Client: How does a binder grip a mostly helical site where leucines, valines and small alanines lie beside charged side chains? My target is an N-acetyltransferase from a Bacillota bacterium.

Target: MDLTFRKVDLRAALEIVSWEYPPPYDIYGFHSSALALAVLVDEPYIAAFADRQVVGFFCFGQAAQVTSKRKHLLYQAEEYLDVGLGMHPAWCGRGLGLNFLHSGLLYAKSYDWQGGFRLTVAANNVRAIKVYGRLGFREAGRIAPDSETGPGFVVMTLDTVGPTLSTSPAG

Starting 67-residue minibinder: MIFNMTPEEERAMDRALREFIRLRRKVRRRRRRGDDDDDDPDDIREMRKLRRFLRRQIRRLFRRRRR

Consultant: It has to cover greasy surface while accommodating the nearby charges. All structures and effects of replacements here are inferred from predictions, not measured. Each step is compared with the parent sequence, the best design so far. Replaced residues are the binder's; the partners they touch are the target's.

Client: Arg48 to Ala, in helix 2, where arginine has no steady partner: good idea or bad?

Consultant: Neither, really. Predicted binding holds steady, and the parent stays. Alanine finds no partner either.

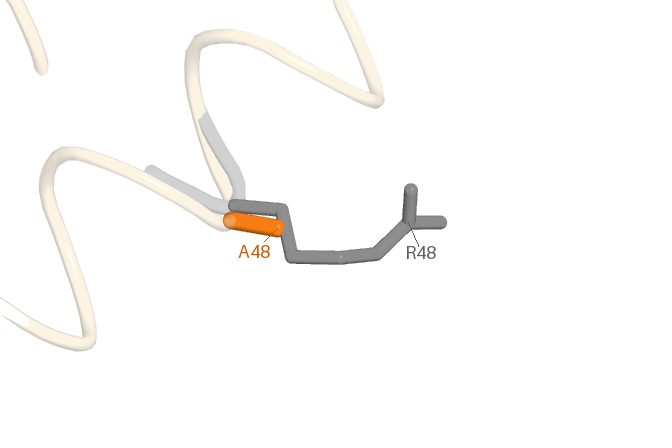
Arg48 to Ala, with no target residue near enough to draw; close-ups show old side chains gray, new ones orange and target residues blue. Here and below, any dashes link polar atoms that lie close in one sampled model; the description keeps to bonds found in a majority of the models.

Client: Can I order Phe3 to Ile, Arg25 to Asn, Arg51 to Ile and Leu54 to Gly without losing binding? Phe3 rests on Leu14 and Glu15, Arg25 pairs with Asp42, and the others graze Ala34.

Consultant: No, predicted binding drops sharply. No reliable pose emerges, so contacts cannot explain it.

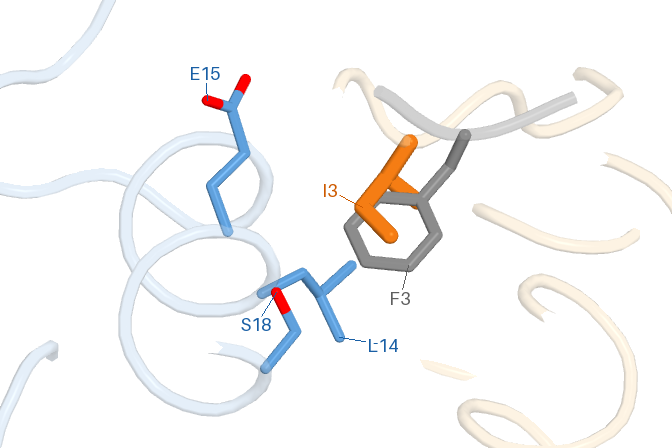
Phe3 to Ile, beside target Leu14, Glu15 and Ser18.

Client: Do Ile21 to Val, Arg24 to Lys, Leu54 to His and Arg66 to His hold the target more firmly? Ile21 covers Ala38, Val41 and Asp42, Leu54 grazes Ala34, and both arginines form salt bridges.

Consultant: No, far less firmly in the prediction. The binder's placement is too uncertain to say why.

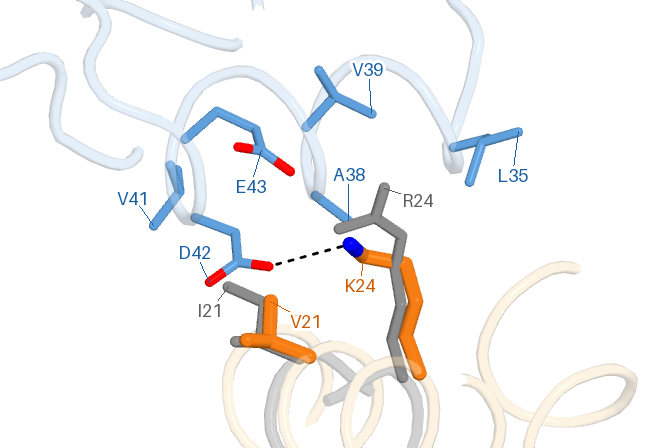
Arg24 to Lys and Ile21 to Val, near target Ala38, Val41, Asp42 and Glu43.

Client: Ile2 to Arg, Met5 to Trp, Arg25 to Leu and Phe62 to Tyr: good idea? Ile2 grazes Glu15, Met5 meets Arg11 and Leu14, Arg25 pairs with Asp42, and Phe62 covers Val17, Ser18 and Ser32.

Consultant: Bad idea; computed binding falls steeply, leaving no trustworthy pose to interpret.

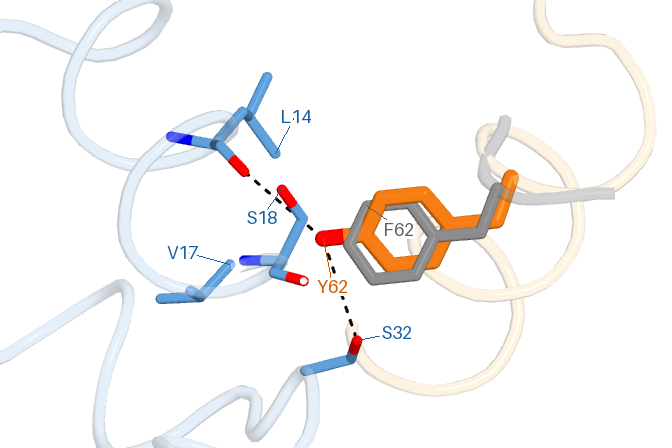
Phe62 to Tyr, among target Leu14, Val17, Ser18 and Ser32.

Client: Can I safely order Arg28 to Glu? This helix 1 arginine pairs with Glu43.

Consultant: No, expected binding drops. The salt bridge disappears, and the two acids probably repel.

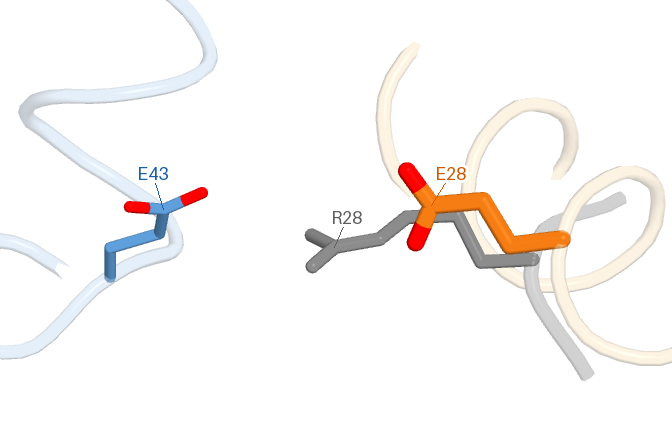
Arg28 to Glu, beside target Glu43.

Client: Do Met13 to Leu, Leu17 to Ile, Arg28 to Asn and Phe62 to Tyr tighten the hold? Met13 grazes Leu10 and Leu14, Leu17 covers Leu37, Ala38 and Val41, and the others sit as before.

Consultant: No, the modelled hold is much looser. Ile17 keeps only Leu37, Tyr62 only Ser18, and Asn28 loses Glu43. Any of these losses could contribute.

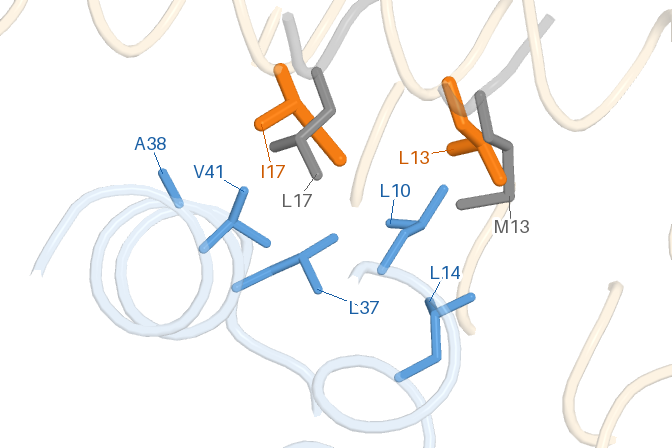
Leu17 to Ile and Met13 to Leu, near target Leu10, Leu14, Leu37, Ala38 and Val41.

Client: Arg55 to Asn, where helix 2 just brushes Ala34: good idea or bad?

Consultant: Good idea; predicted affinity rises, and this becomes the parent sequence. Asn55 hydrogen-bonds to Ala34's backbone, while binder Ile58 gains Ser33 and binder Phe20 loses Leu35. A short amide probably suits this close approach.

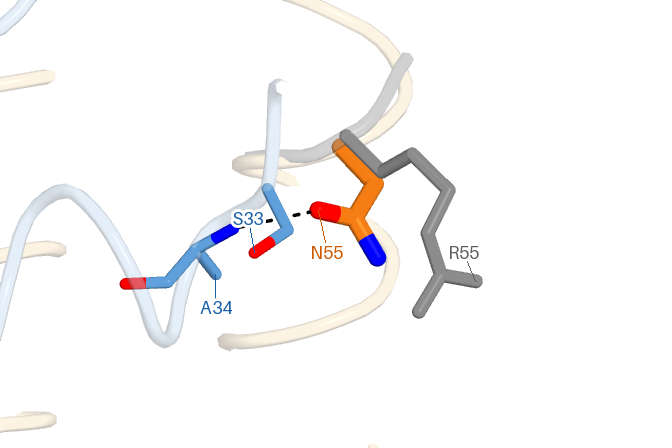
Arg55 to Asn, beside target Ser33 and Ala34.

Client: Can I order Glu10 to Val, Met13 to Ile, Arg25 to Tyr and Leu54 to Val without worry? Glu10 pairs with Arg11 and Arg25 with Asp42; Met13 grazes Leu10 and Leu14, and Leu54 now rests on Ala34.

Consultant: No, predicted binding drops greatly. Tyr25 hydrogen-bonds to Asp42, but both salt bridges vanish, as do those to target Glu43. Lost charge pairing may be responsible.

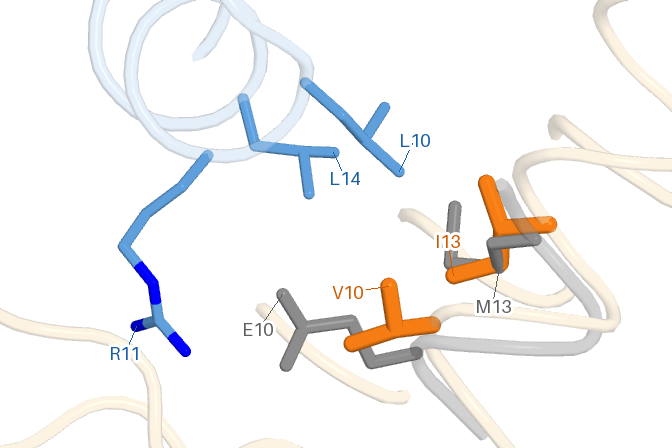
Glu10 to Val and Met13 to Ile, near target Leu10, Arg11 and Leu14.

Client: Does Met13 to Tyr, at that light contact with Leu10 and Leu14, bind more firmly?

Consultant: No, less firmly, as modelled. Tyrosine only brushes Leu10; its rigid ring may fit less well than flexible methionine.

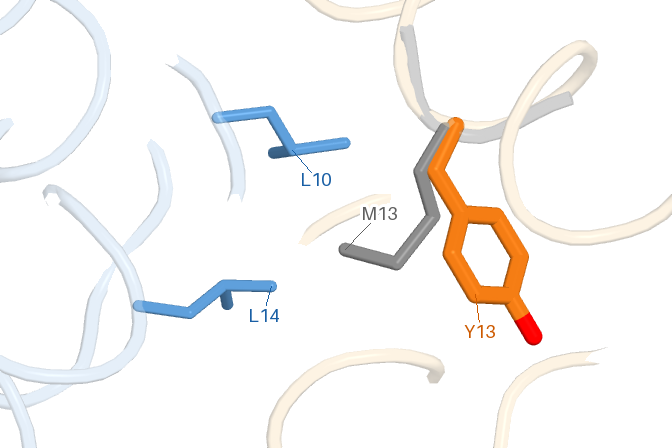
Met13 to Tyr, beside target Leu10 and Leu14.

Client: Asp14 to Glu, Leu17 to Arg, Arg51 to Lys and Phe62 to Thr: good or bad? Asp14 grazes Leu10, Arg51 rests on Ala34, and Leu17 and Phe62 cover their patches around Leu37 and Ser18.

Consultant: Bad; computed binding plunges. Arg17 loses Leu37, Thr62 has no steady partner, and the bridges to target Glu43 break. Placing charge on greasy surface and removing a ring may both hurt.

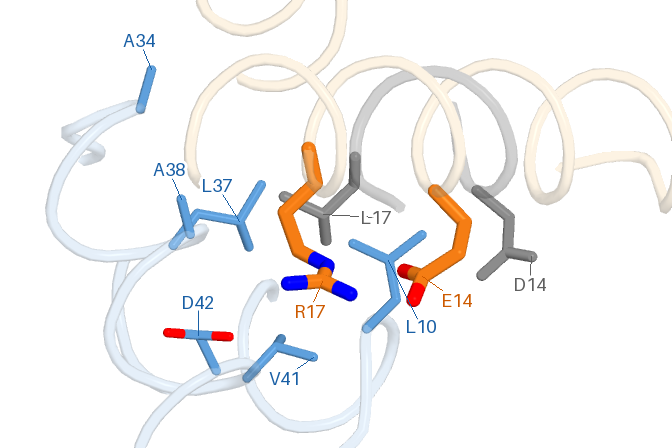
Leu17 to Arg and Asp14 to Glu, near target Leu10, Leu37, Ala38 and Val41.

Client: Can I safely order Phe3 to Leu, Met5 to Phe, Phe20 to Tyr and Leu54 to Phe? The first two, in a loop, share Leu14; Phe20 meets Ala38, and Leu54 meets Ala34.

Consultant: No, expected binding falls sharply. Those contacts persist, but Phe54 reaches Leu37, binder Ile58 loses it, and binder Asn55 loses its hydrogen bond. Crowding is one possible cause.

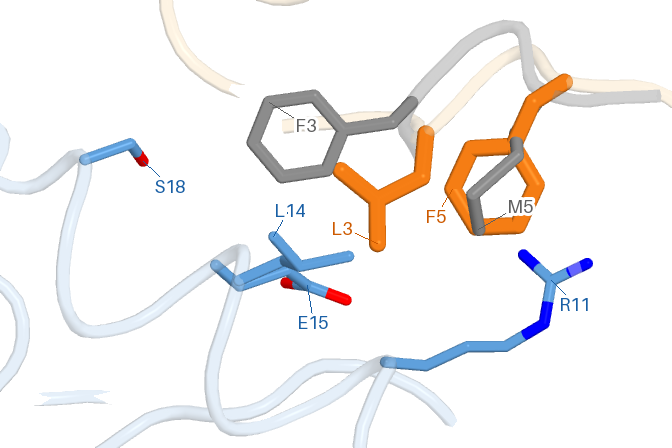
Phe3 to Leu and Met5 to Phe, near target Arg11, Leu14 and Glu15.

Client: Do Ile2 to Pro, Met5 to Ile, Arg51 to Asp and Ile58 to Met hold the target more firmly? Ile2 grazes Arg11, Met5 meets Arg11 and Leu14, Arg51 meets Ala34, and Ile58 covers Ser32, Ser33 and Leu37.

Consultant: Yes, more firmly by prediction, and all four enter the parent sequence. Met58 adds Leu14, and Asp51 hydrogen-bonds to Ala34's backbone as binder Asn55 lets go. Pro2 and Ile5 touch only lightly, while binder Arg65 gains a bridge to Glu15. Methionine's reach and aspartate's hydrogen bond plausibly help, though neither is isolated.

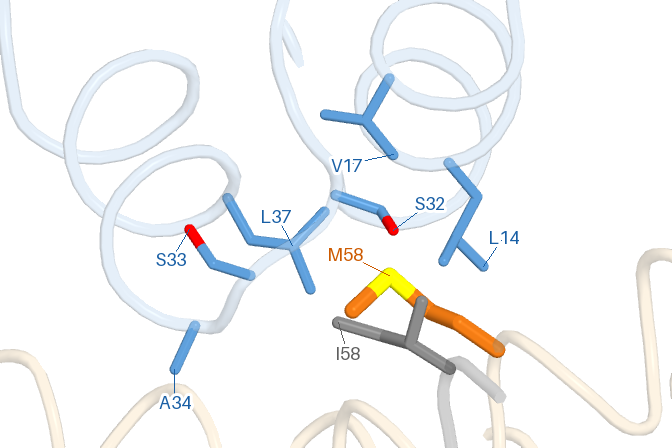
Ile58 to Met, among target Leu14, Ser32, Ser33 and Leu37.

Client: Glu10 to Tyr, at helix 1's salt bridge with Arg11: good idea or bad?

Consultant: Neither; modelled binding holds, and the parent stays. Tyrosine lies against Leu10 and Arg11, perhaps offsetting the lost bridge.

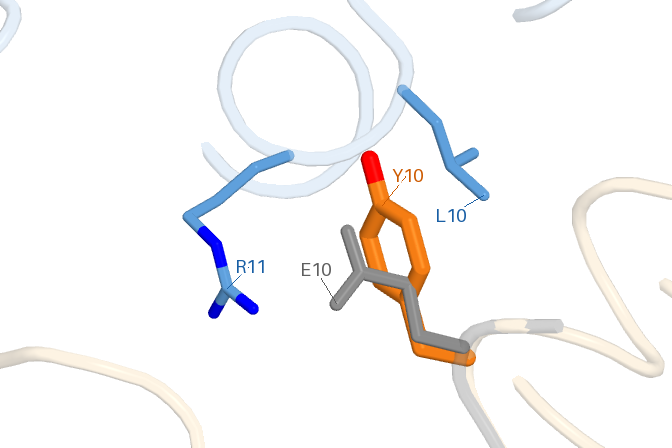
Glu10 to Tyr, beside target Leu10 and Arg11.

Client: Can I order Pro2 to Leu, Phe20 to Leu, Arg25 to Asn and Leu61 to Tyr without losing binding? Pro2 grazes Glu15 and Leu61 grazes Leu14; Phe20 now covers Ala34, Leu35 and Ala38, and Arg25 pairs with Asp42.

Consultant: No, predicted binding drops steeply. Leu20 merely brushes Ala34, Asn25 offers only a hydrogen bond, and binder Asp51 loses Ala34. These losses apparently outweigh Tyr61's contacts with Leu14 and Glu15.

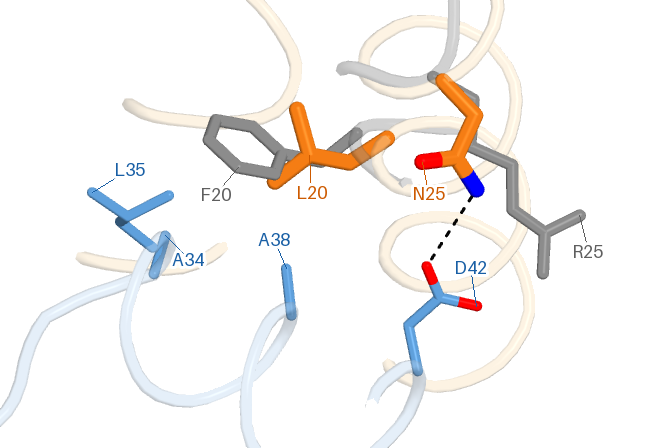
Phe20 to Leu and Arg25 to Asn, near target Ala34, Leu35, Ala38 and Asp42.

Client: Do Phe3 to Leu, Asp14 to Asn, Asp39 to Glu and Arg59 to Glu bind more firmly? Phe3 covers Leu14 and Glu15, Asp14 grazes Leu10, and the others lack steady partners.

Consultant: No, about as firmly in the prediction, so the parent stays. Leu3 keeps both contacts and Asn14 settles against Leu10, suggesting position 3 can manage without a ring.

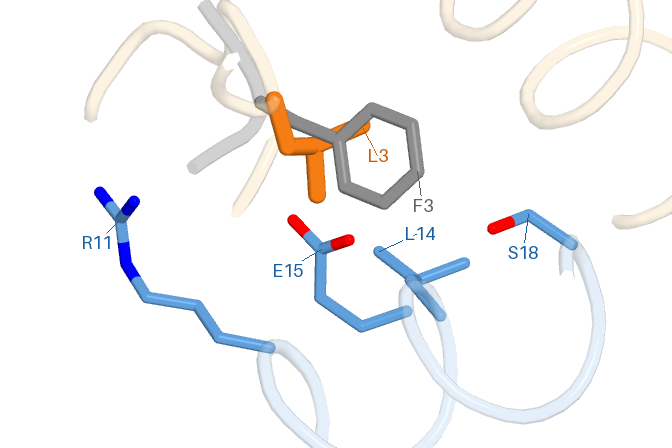
Phe3 to Leu, beside target Leu14 and Glu15.

Client: Glu10 to Thr, Arg24 to Ala, Asp51 to His and Leu54 to Ala: good or bad? The first two pair with Arg11 and Glu43 respectively; the others hold Ala34.

Consultant: Bad; computed binding is far weaker. Both bridges and the Ala34 hydrogen bond disappear, and His51 and Ala54 scarcely reach the target. The damage is probably shared.

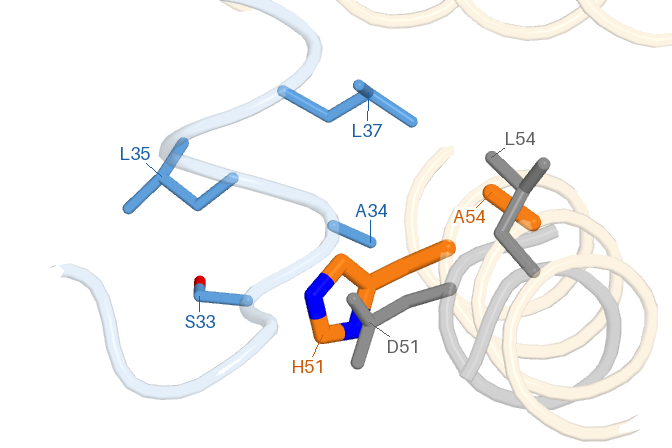
Asp51 to His and Leu54 to Ala, near target Ser33, Ala34, Leu35 and Leu37.

Client: Can I safely order Leu54 to Met, where leucine rests on Ala34?

Consultant: Yes, binding is expected to hold steady, though the parent stays. Methionine keeps that contact, probably because it is similarly sized and greasy.

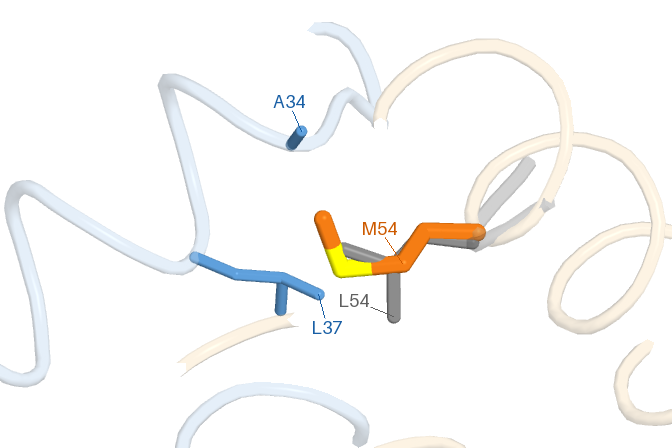
Leu54 to Met, beside target Ala34 and Leu37.

Client: Do Phe3 to Arg, Leu17 to Ala, Phe62 to Trp and Arg65 to Lys tighten the hold? Phe3 and Leu17 sit as before, Phe62 covers Ser18 and Ser32, and Arg65 bonds to Glu15 and Ser18.

Consultant: No, the predicted hold is far looser. Arg3 and Lys65 lack steady partners, Ala17 keeps only Ala38, and Trp62 only Ser18. Lost packing and polar bonds likely both matter.

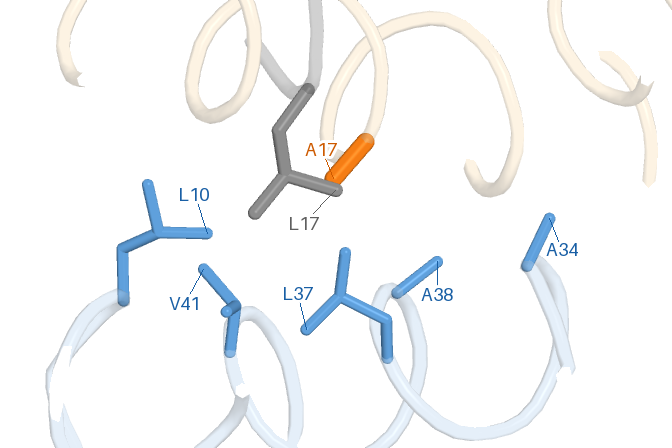
Leu17 to Ala, near target Leu37, Ala38 and Val41.

Client: Met1 to Lys, Met13 to Leu, Arg24 to Thr and Arg65 to Gln: good idea? Met1 grazes Glu15, Met13 now rests on Leu14, Arg24 meets Leu35 and Glu43, and Arg65 holds Glu15 and Ser18.

Consultant: Bad idea; modelled binding drops. Leu13 touches lightly and the other three disengage, so lost salt bridges may contribute.

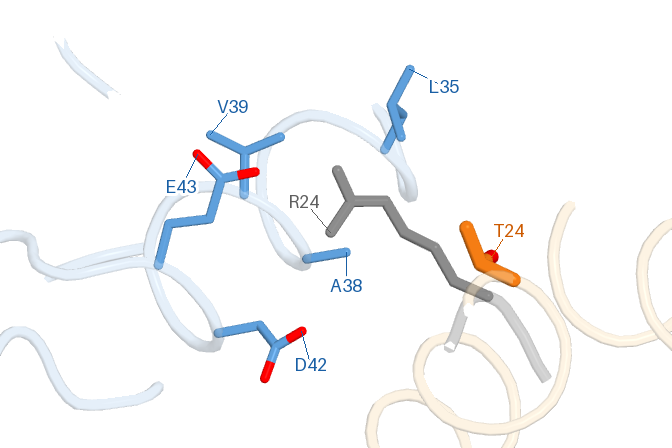
Arg24 to Thr, near target Leu35, Asp42 and Glu43.

Client: Which design is best overall?

Consultant: The one carrying Arg55 to Asn, Ile2 to Pro, Met5 to Ile, Arg51 to Asp and Ile58 to Met. It is predicted to bind far better than the start, with a confidently modelled interface.

Final sequence: MPFNITPEEERAMDRALREFIRLRRKVRRRRRRGDDDDDDPDDIREMRKLDRFLNRQMRRLFRRRRR

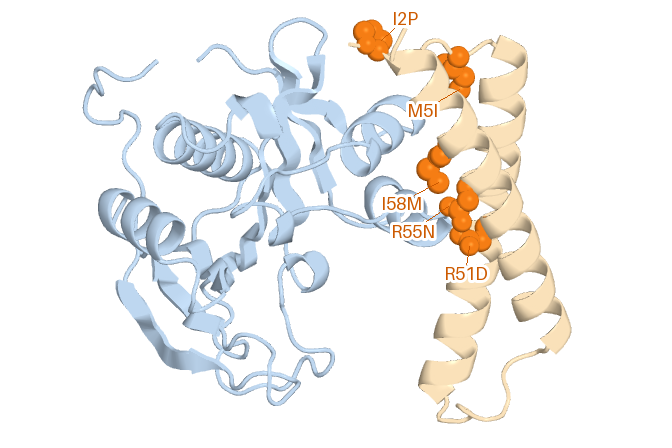
The final complex, with the target pale blue, the binder pale orange and side chains that differ from the start as orange spheres.

Client: What does this target want from a binder?

Consultant: The predictions favor a greasy center: binder Leu17, Phe20 and Ile21 over the target helix from Ala34 to Val41, Met58 spanning Leu14 and Leu37, and Phe62 against Ser18 and Ser32. Binder position 3 appears to accept Phe or Leu, and position 54 Leu or Met. Short polar side chains at 51 and 55 offer hydrogen bonds to target Ala34's backbone.

Around that center, they favor binder arginines at 24, 25, 28 and 65, facing target Asp42, Glu43 and Glu15, with Glu or Tyr at 10 against Arg11. They argue against glutamate at 28 and tyrosine at 13. Shrinking the central side chains or adding charge at 17 also looks unfavorable, though that evidence comes only from combined replacements.